The target is an SRPBCC family protein from an Armatimonadota bacterium, and the sequence shown may be just one domain of it. The site is largely hydrophobic, formed where two loop segments meet the start of a helix.

Target sequence: MDKKRTAGAMAGAALAAAVVGEMLRRNGYSVNVRLQRPVRADARAIIDLVGRVEREVELIPAVREVTILAESPEAVRYRVQGTSPLGAWWAEYHKWWDYGAGSVGWASDKGSFGLRQRGQLNLEPIPGGTEMVLTTEYTSVWPVVGPAIAAAGKTLLVEPNFRAWLDNIALVLEAETDSPQARAAS

Starting design, a 70-residue minibinder: KEYDLDAVTDADLDRMTAEELREYLRQKFAAGYGTTAKEIMKAHSMEAVTRDLEGMDADELRFLARLLRR

Predicted complex (target, then binder):
Amino acid sequence: MDKKRTAGAMAGAALAAAVVGEMLRRNGYSVNVRLQRPVRADARAIIDLVGRVEREVELIPAVREVTILAESPEAVRYRVQGTSPLGAWWAEYHKWWDYGAGSVGWASDKGSFGLRQRGQLNLEPIPGGTEMVLTTEYTSVWPVVGPAIAAAGKTLLVEPNFRAWLDNIALVLEAETDSPQARAAS
Amino acid sequence: KEYDLDAVTDADLDRMTAEELREYLRQKFAAGYGTTAKEIMKAHSMEAVTRDLEGMDADELRFLARLLRR
Repeated sequence: MDKKRTAGAMAGAALAAAVVGEMLRRNGYSVNVRLQRPVRADARAIIDLVGRVEREVELIPAVREVTILAESPEAVRYRVQGTSPLGAWWAEYHKWWDYGAGSVGWASDKGSFGLRQRGQLNLEPIPGGTEMVLTTEYTSVWPVVGPAIAAAGKTLLVEPNFRAWLDNIALVLEAETDSPQARAAS
Repeated sequence: KEYDLDAVTDADLDRMTAEELREYLRQKFAAGYGTTAKEIMKAHSMEAVTRDLEGMDADELRFLARLLRR
């Protein structure tokens, strides 16, 4: 185990370093994130919560402030001011949703580090609830430092905040389902 | 100003202006100080690095500086 794990770990680290080096040498790279999480709630409840973007202050650890710029029954434009262990950041988002399709989409074309983002949350029915499937892609308009920020930050910064978001969505909605009032009425 | 790259702390970075941060980062990249800076300098010139840094504000420069201290 030690010899095999050590050899495998070194091969994995070398491959990871080679991938990062190649991404830094290329122009036009992207960083991709895919996360999944089941929740004991229906898609409508999830979309209702996700569409209330001011709640991101509560649901996403890095988010400090949300300013709604424009909204309609199925879409919202908003600005996020955030923190991280590495410092402050901001982004401006357009988010939209479709109750019939069970989906939420978002895009950012303004923000720190010249970052652009396109993402979605697809909501698939499963026994007892919904499977939340998050996919998002980041790029940067800065050809030298952008790839480095994206490559270094994916697992340290980006994925933890999206995972926390999914976890907190589930926590909120499952607490509502399991509340003493809801249980007593059942 | 020539920075002692080993001695700059997160608290120092908080007090630096954008111009000070750009110069600190230029020195860090020019020296290839740290794993990420070394990898970038294998593929890019100081002119290209400097161009990216000129487009960044103080918060962005500080964020990058903290990232590169690792």

On the target, the site comprises S84 to A88, S112 and F113, the loop from W142 to V144, and the helix from V145 to L156. Substitutions are always in the binder, and any residue numbered above 70 belongs to the target. Every structure and binding effect described here is a computational prediction, not a measurement.

## Trial 1: F29Q+L67R

F29 only grazes the target's V145, while L67 rests against L86, I149 and A152. Compared with the starting design, the prediction is far worse. No reliable pose emerges. A charged arginine probably suits that nonpolar patch poorly, though F29Q may contribute.

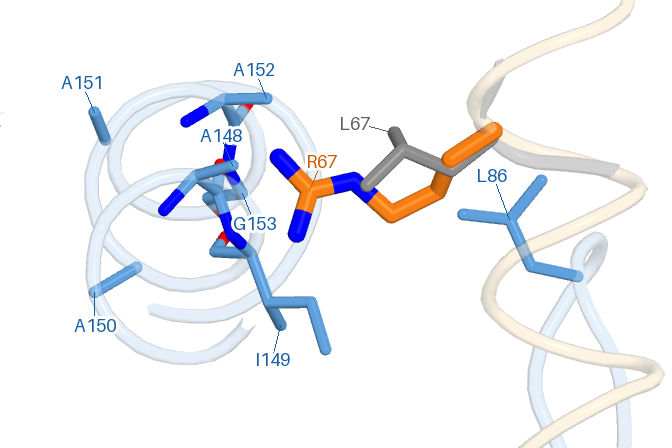
L67R overlaid on the earlier pose near L86, I149 and A152, with the old side chain gray, the new one orange and target residues blue. The close-ups each come from a single predicted structure, whose polar contacts are dashed; the text counts only contacts that most of the models share.

## Trial 2: E60D+F63I+L64D

E60 touches S112, F113 and W142 and hydrogen-bonds to the F113 backbone. F63 covers L86, G87 and F113, and L64 meets V145 and I149. Predicted binding after these substitutions is far worse than for the starting design, with no dependable placement. Burying an aspartate at 64 is a plausible cause, but shortening 60 and losing the ring at 63 could also matter.

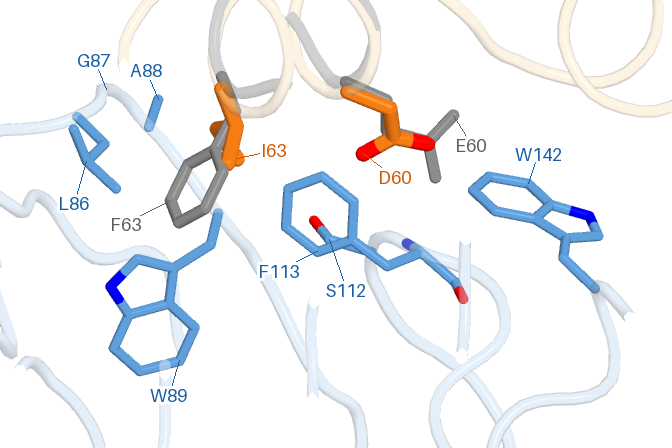
F63I and E60D overlaid on the earlier pose near L86, F113 and W142.

## Trial 3: E39M+E60Q+R66T

E39 has no steady target contact, E60 lies by F113 and W142, and R66 leans on L86. For this variant, we'd expect binding on par with the starting design, which remains the best design so far.

M39 reaches the target's V20, T66 still touches L86, and F63 gains I149. Q60 keeps only W142. Neither the charge at 60 nor that at 66 seems essential, although gains may be masking losses.

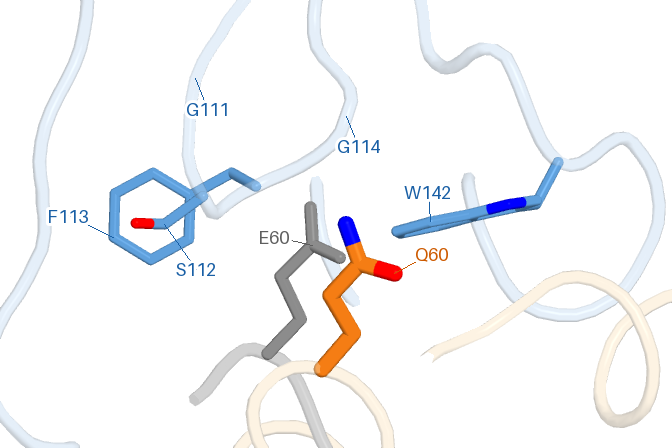
E60Q beside S112, F113 and W142.

## Trial 4: V49T+L64Y

V49 brushes V144, and L64 sits against V145 and I149. The binder bearing both substitutions is predicted to engage the target far less tightly than the starting design, and its position is uncertain. Tyrosine may be too bulky and polar for the space at 64, though V49T is not tested separately.

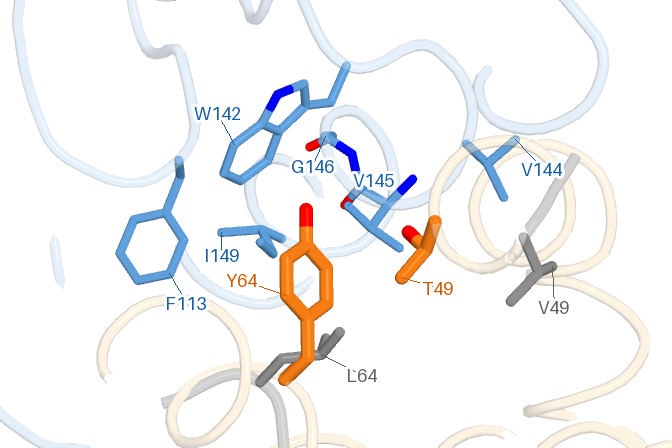
L64Y and V49T overlaid on the earlier pose near V144, V145 and I149.

## Trial 5: F29I+V49W+D52V

F29 and V49 make only glancing contacts. D52 lies against W142, V144 and V145 and hydrogen-bonds to the backbone of the last two. The computed result is far worse than the starting design's, with no credible pose.

Backbone NH groups at the start of a helix lack their usual partners, and a carboxylate can satisfy them. Valine cannot, which may explain the loss, as might crowding by W49.

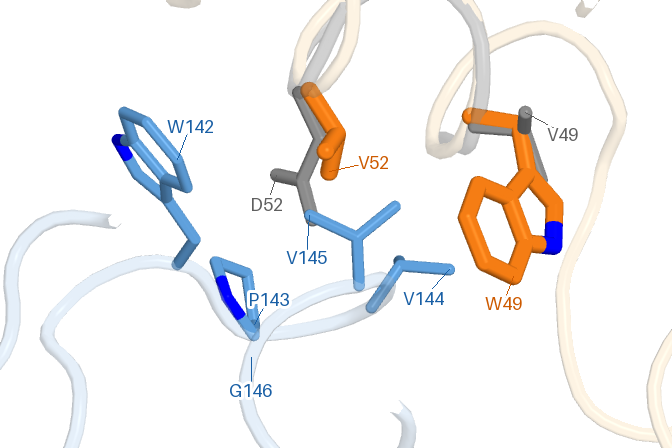
D52V and V49W overlaid on the earlier pose near W142, V144 and V145.

## Trial 6: M56E+F63H+L64M

M56 touches W142, while F63 and L64 span the surface from L86 to I149. Modelled binding falls far below that of the starting design, and the complex cannot be placed reliably. Two nonpolar contact residues become polar at once, which probably weakens the hydrophobic interface. The effect of L64M cannot be separated out.

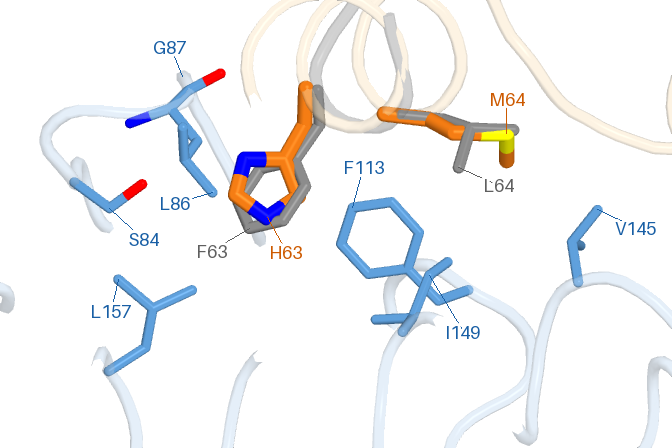
F63H and L64M overlaid on the earlier pose near L86, F113 and I149.

## Trial 7: G55L+E60F

G55 just reaches W142, and E60 holds its hydrogen bond to F113. We'd expect far weaker binding than from the starting design, and no trustworthy pose appears. Since glutamine was tolerated at 60, added bulk at either position is a likelier problem than the lost charge.

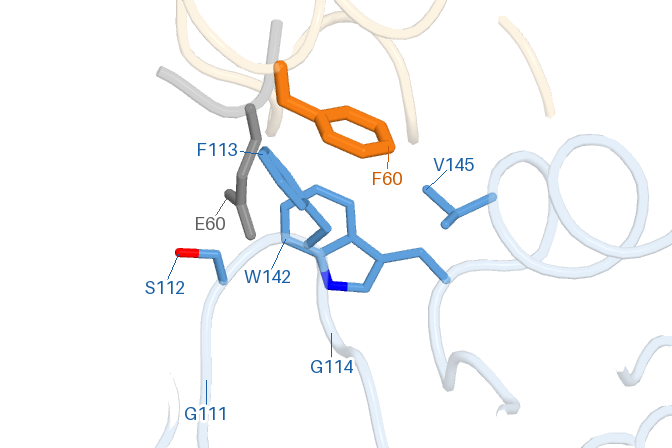
E60F near S112, F113 and W142.

## Trial 8: Y3F+L67I

Y3 has no steady target contact, and L67 sits on L86, I149 and A152. This binder is predicted to engage more tightly than the starting design, and it becomes the best design so far.

F3 stays off the interface, and I67 keeps the same partners, consistent with a patch that suits aliphatic side chains. Elsewhere, D52 gains P143 and M56 gains V145, while E60 loses W142 but adds a hydrogen bond to the G114 backbone. A subtle reseating may explain the gain, but neither substitution can claim it alone.

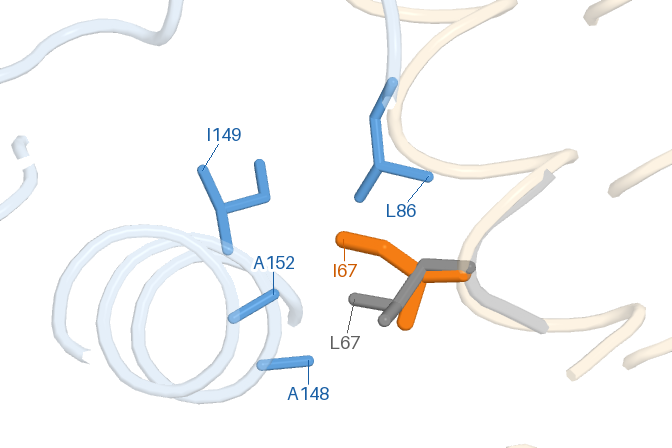
L67I beside L86, I149 and A152, with the old binder overlaid on the new pose.

## Trial 9: K1M+D52E+I67L

K1 makes no steady contact, D52 grips the stretch from W142 to V145, and I67 meets L86, I149 and A152. The prediction is better than for the trial 8 design, so all three substitutions are carried forward.

E52 keeps both backbone hydrogen bonds, though it stops packing against V145. The restored L67 adds A148, and M1 stays off the target. E60 regains W142 but loses S112 and G114. Positions 52 and 67 apparently allow some change of shape when their chemistry is preserved.

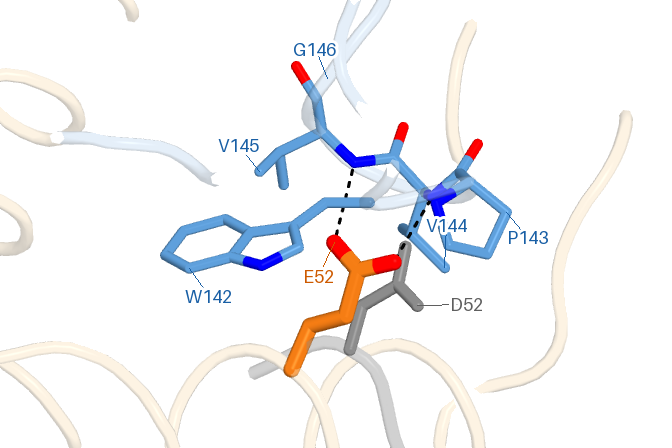
D52E beside W142, P143, V144 and V145.

## Trial 10: E60D+R70Q

E60 touches F113 and W142, and R70 touches L86. Predicted binding is worse than for the trial 9 design, which stays in place.

D60 keeps the hydrogen bond to F113 but no longer reaches W142, Q70 still meets L86, and F63 loses G87. Aspartate may be too short here. However, trial 8 also lost the W142 contact and improved, so that loss alone is an incomplete explanation.

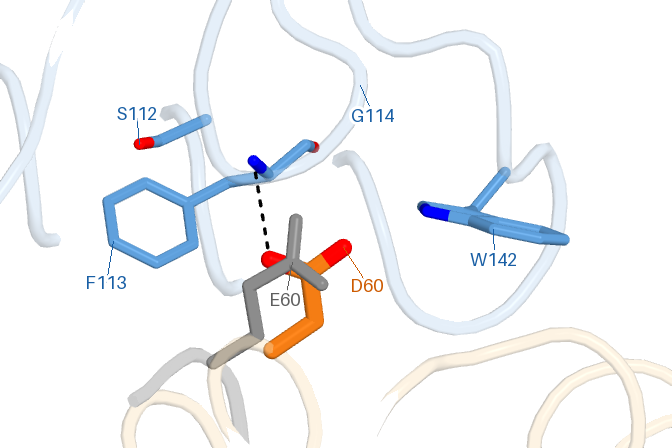
E60D beside F113 and W142.

## Trial 11: T35K+T50E+L61F

T35 touches the target's A17, outside the main site, while T50 and L61 have no steady contact. We'd expect stronger binding than from the trial 9 design, and this variant becomes the best design so far.

None of the new residues steadily touches the target, but L64 gains F113. The benefit is probably indirect, perhaps through the packing of the binder's own helices, and the contacts do not reveal which substitution is responsible.

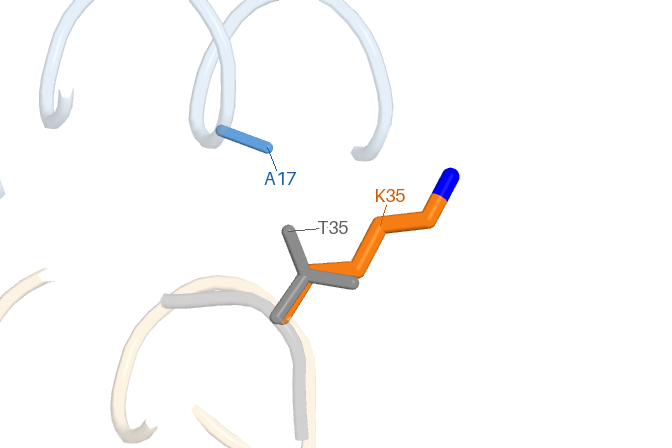
T35K near the target's A17.

## Trial 12: E39A+H44S+F63M

E39 has no steady contact, H44 rests on V144, and F63 covers L86, G87, F113 and I149. This binder is predicted to engage far less tightly than the trial 11 design.

M63 keeps those partners and adds W89, while A39 skims the target's A17, V20, G21 and L24. S44 now only grazes V144, and E52 loses P143. A looser hold on that loop may be responsible, or flexible methionine may fill the space less well than a ring.

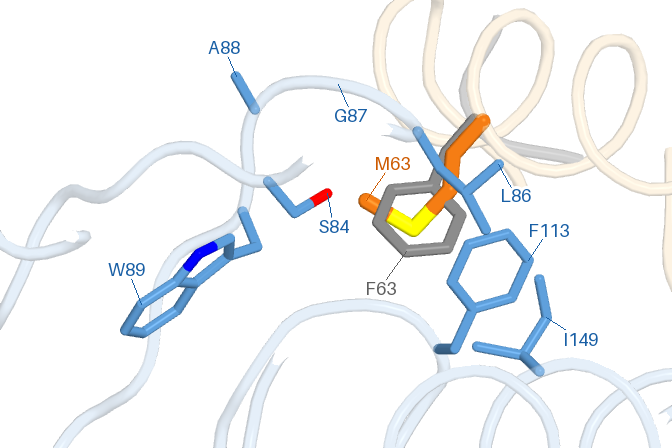
F63M among L86, W89, F113 and I149.

## Trial 13: H44Y+E52L+R70I

H44 touches V144, E52 hydrogen-bonds to the backbone of V144 and V145, and R70 meets L86. The computed outcome is far worse than the trial 11 design's, with no settled pose. Like valine in trial 5, leucine at 52 cannot make those hydrogen bonds. That is a likely cause, though both trials include other substitutions.

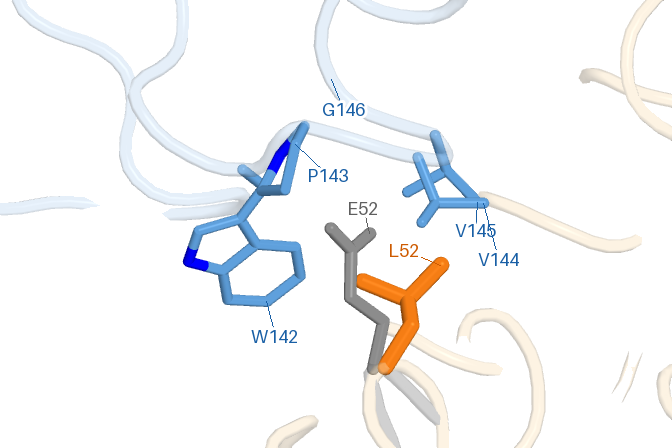
E52L overlaid on the earlier pose near W142, V144 and V145.

## Trial 14: A30E+A43E

Neither alanine has a steady target contact. Modelled binding after this pair is far worse than for the trial 11 design.

The glutamates make no steady contact either, but the pose shifts and L64 loses F113. Larger, charged side chains may disturb the binder's own packing, although the contacts leave the cause open.

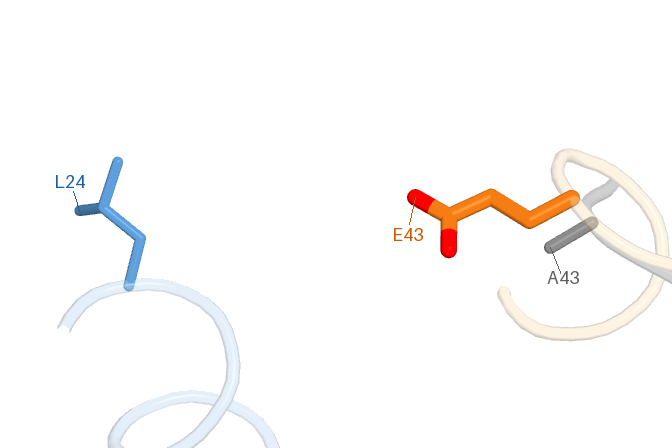
A43E near the target's L24.

## Trial 15: A48Y+M56Y+R70W

A48 brushes V144, M56 nestles against F113, W142 and V145, and R70 touches L86. We'd expect far weaker binding than from the trial 11 design, and no reliable complex emerges. Three new aromatic side chains may overcrowd the interface, particularly at 56, where methionine can bend to fit its neighbours.

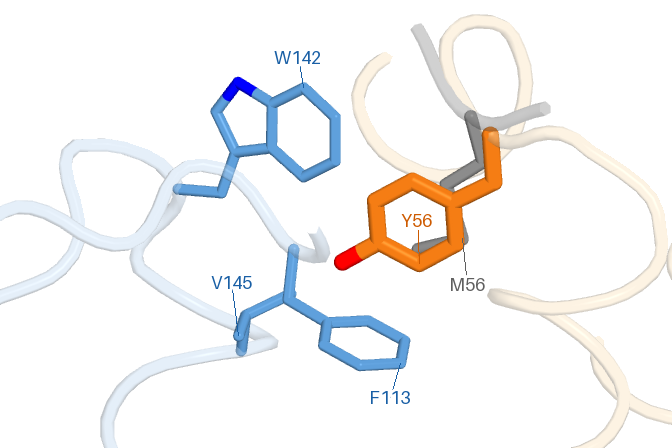
M56Y near F113, W142 and V145.

## Trial 16: E60F+F63L+R70V

E60 hydrogen-bonds to F113, F63 lies between L86, F113 and I149, and R70 meets L86. This binder is predicted to engage far less tightly than the trial 11 design, and its placement is uncertain. E60F accompanies a large loss, as in trial 7, and so does every replacement of F63. Both are suspects, but neither is tested alone.

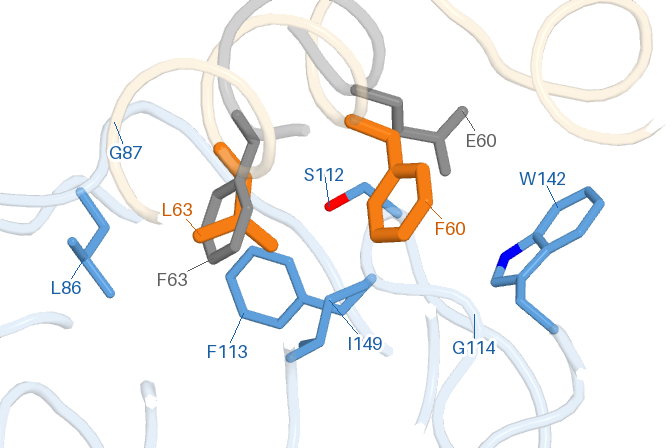
E60F and F63L near L86, F113 and W142.

## What the predictions favor

The best design overall comes from trial 11 and carries K1M+Y3F+T35K+T50E+D52E+L61F. It is predicted to bind far better than the start, with a confidently modelled interface.

Final sequence: MEFDLDAVTDADLDRMTAEELREYLRQKFAAGYGKTAKEIMKAHSMEAVERELEGMDADEFRFLARLLRR

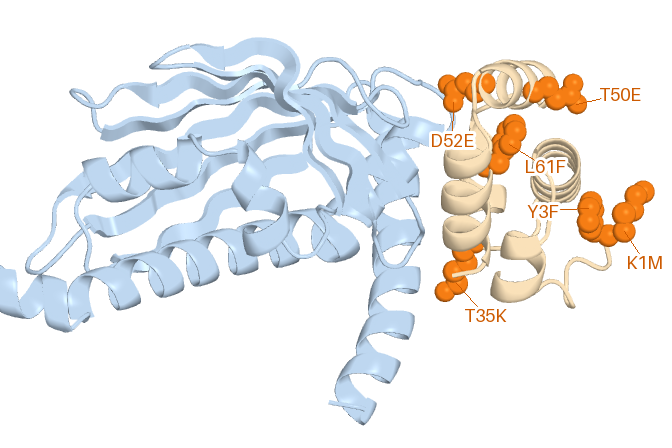
The whole final complex, with the target pale blue, the binder pale orange and side chains that differ from the start as orange spheres.

The predictions favor a hydrophobic centre against the target's L86, F113, W142, V145 and I149. The binder supplies it with methionine at 56, phenylalanine at 63, leucine at 64, and leucine or isoleucine at 67.

Around that centre, they favor aspartate or glutamate at 52 to hydrogen-bond to the backbone of V144 and V145, with H44 resting on V144. Position 60 suits glutamate, which bonds to the F113 backbone, and appears to tolerate glutamine. At the edge, D59 touches A88, R66 and R70 lean on L86, and R66 also bonds to its backbone.

Since every trial combines substitutions, the warnings are inferences. The predictions argue against charged or polar residues in the hydrophobic centre, a nonpolar residue at 52, aspartate at 60, new aromatic bulk at 56, 60 or 64, and glutamates in place of A30 and A43 together.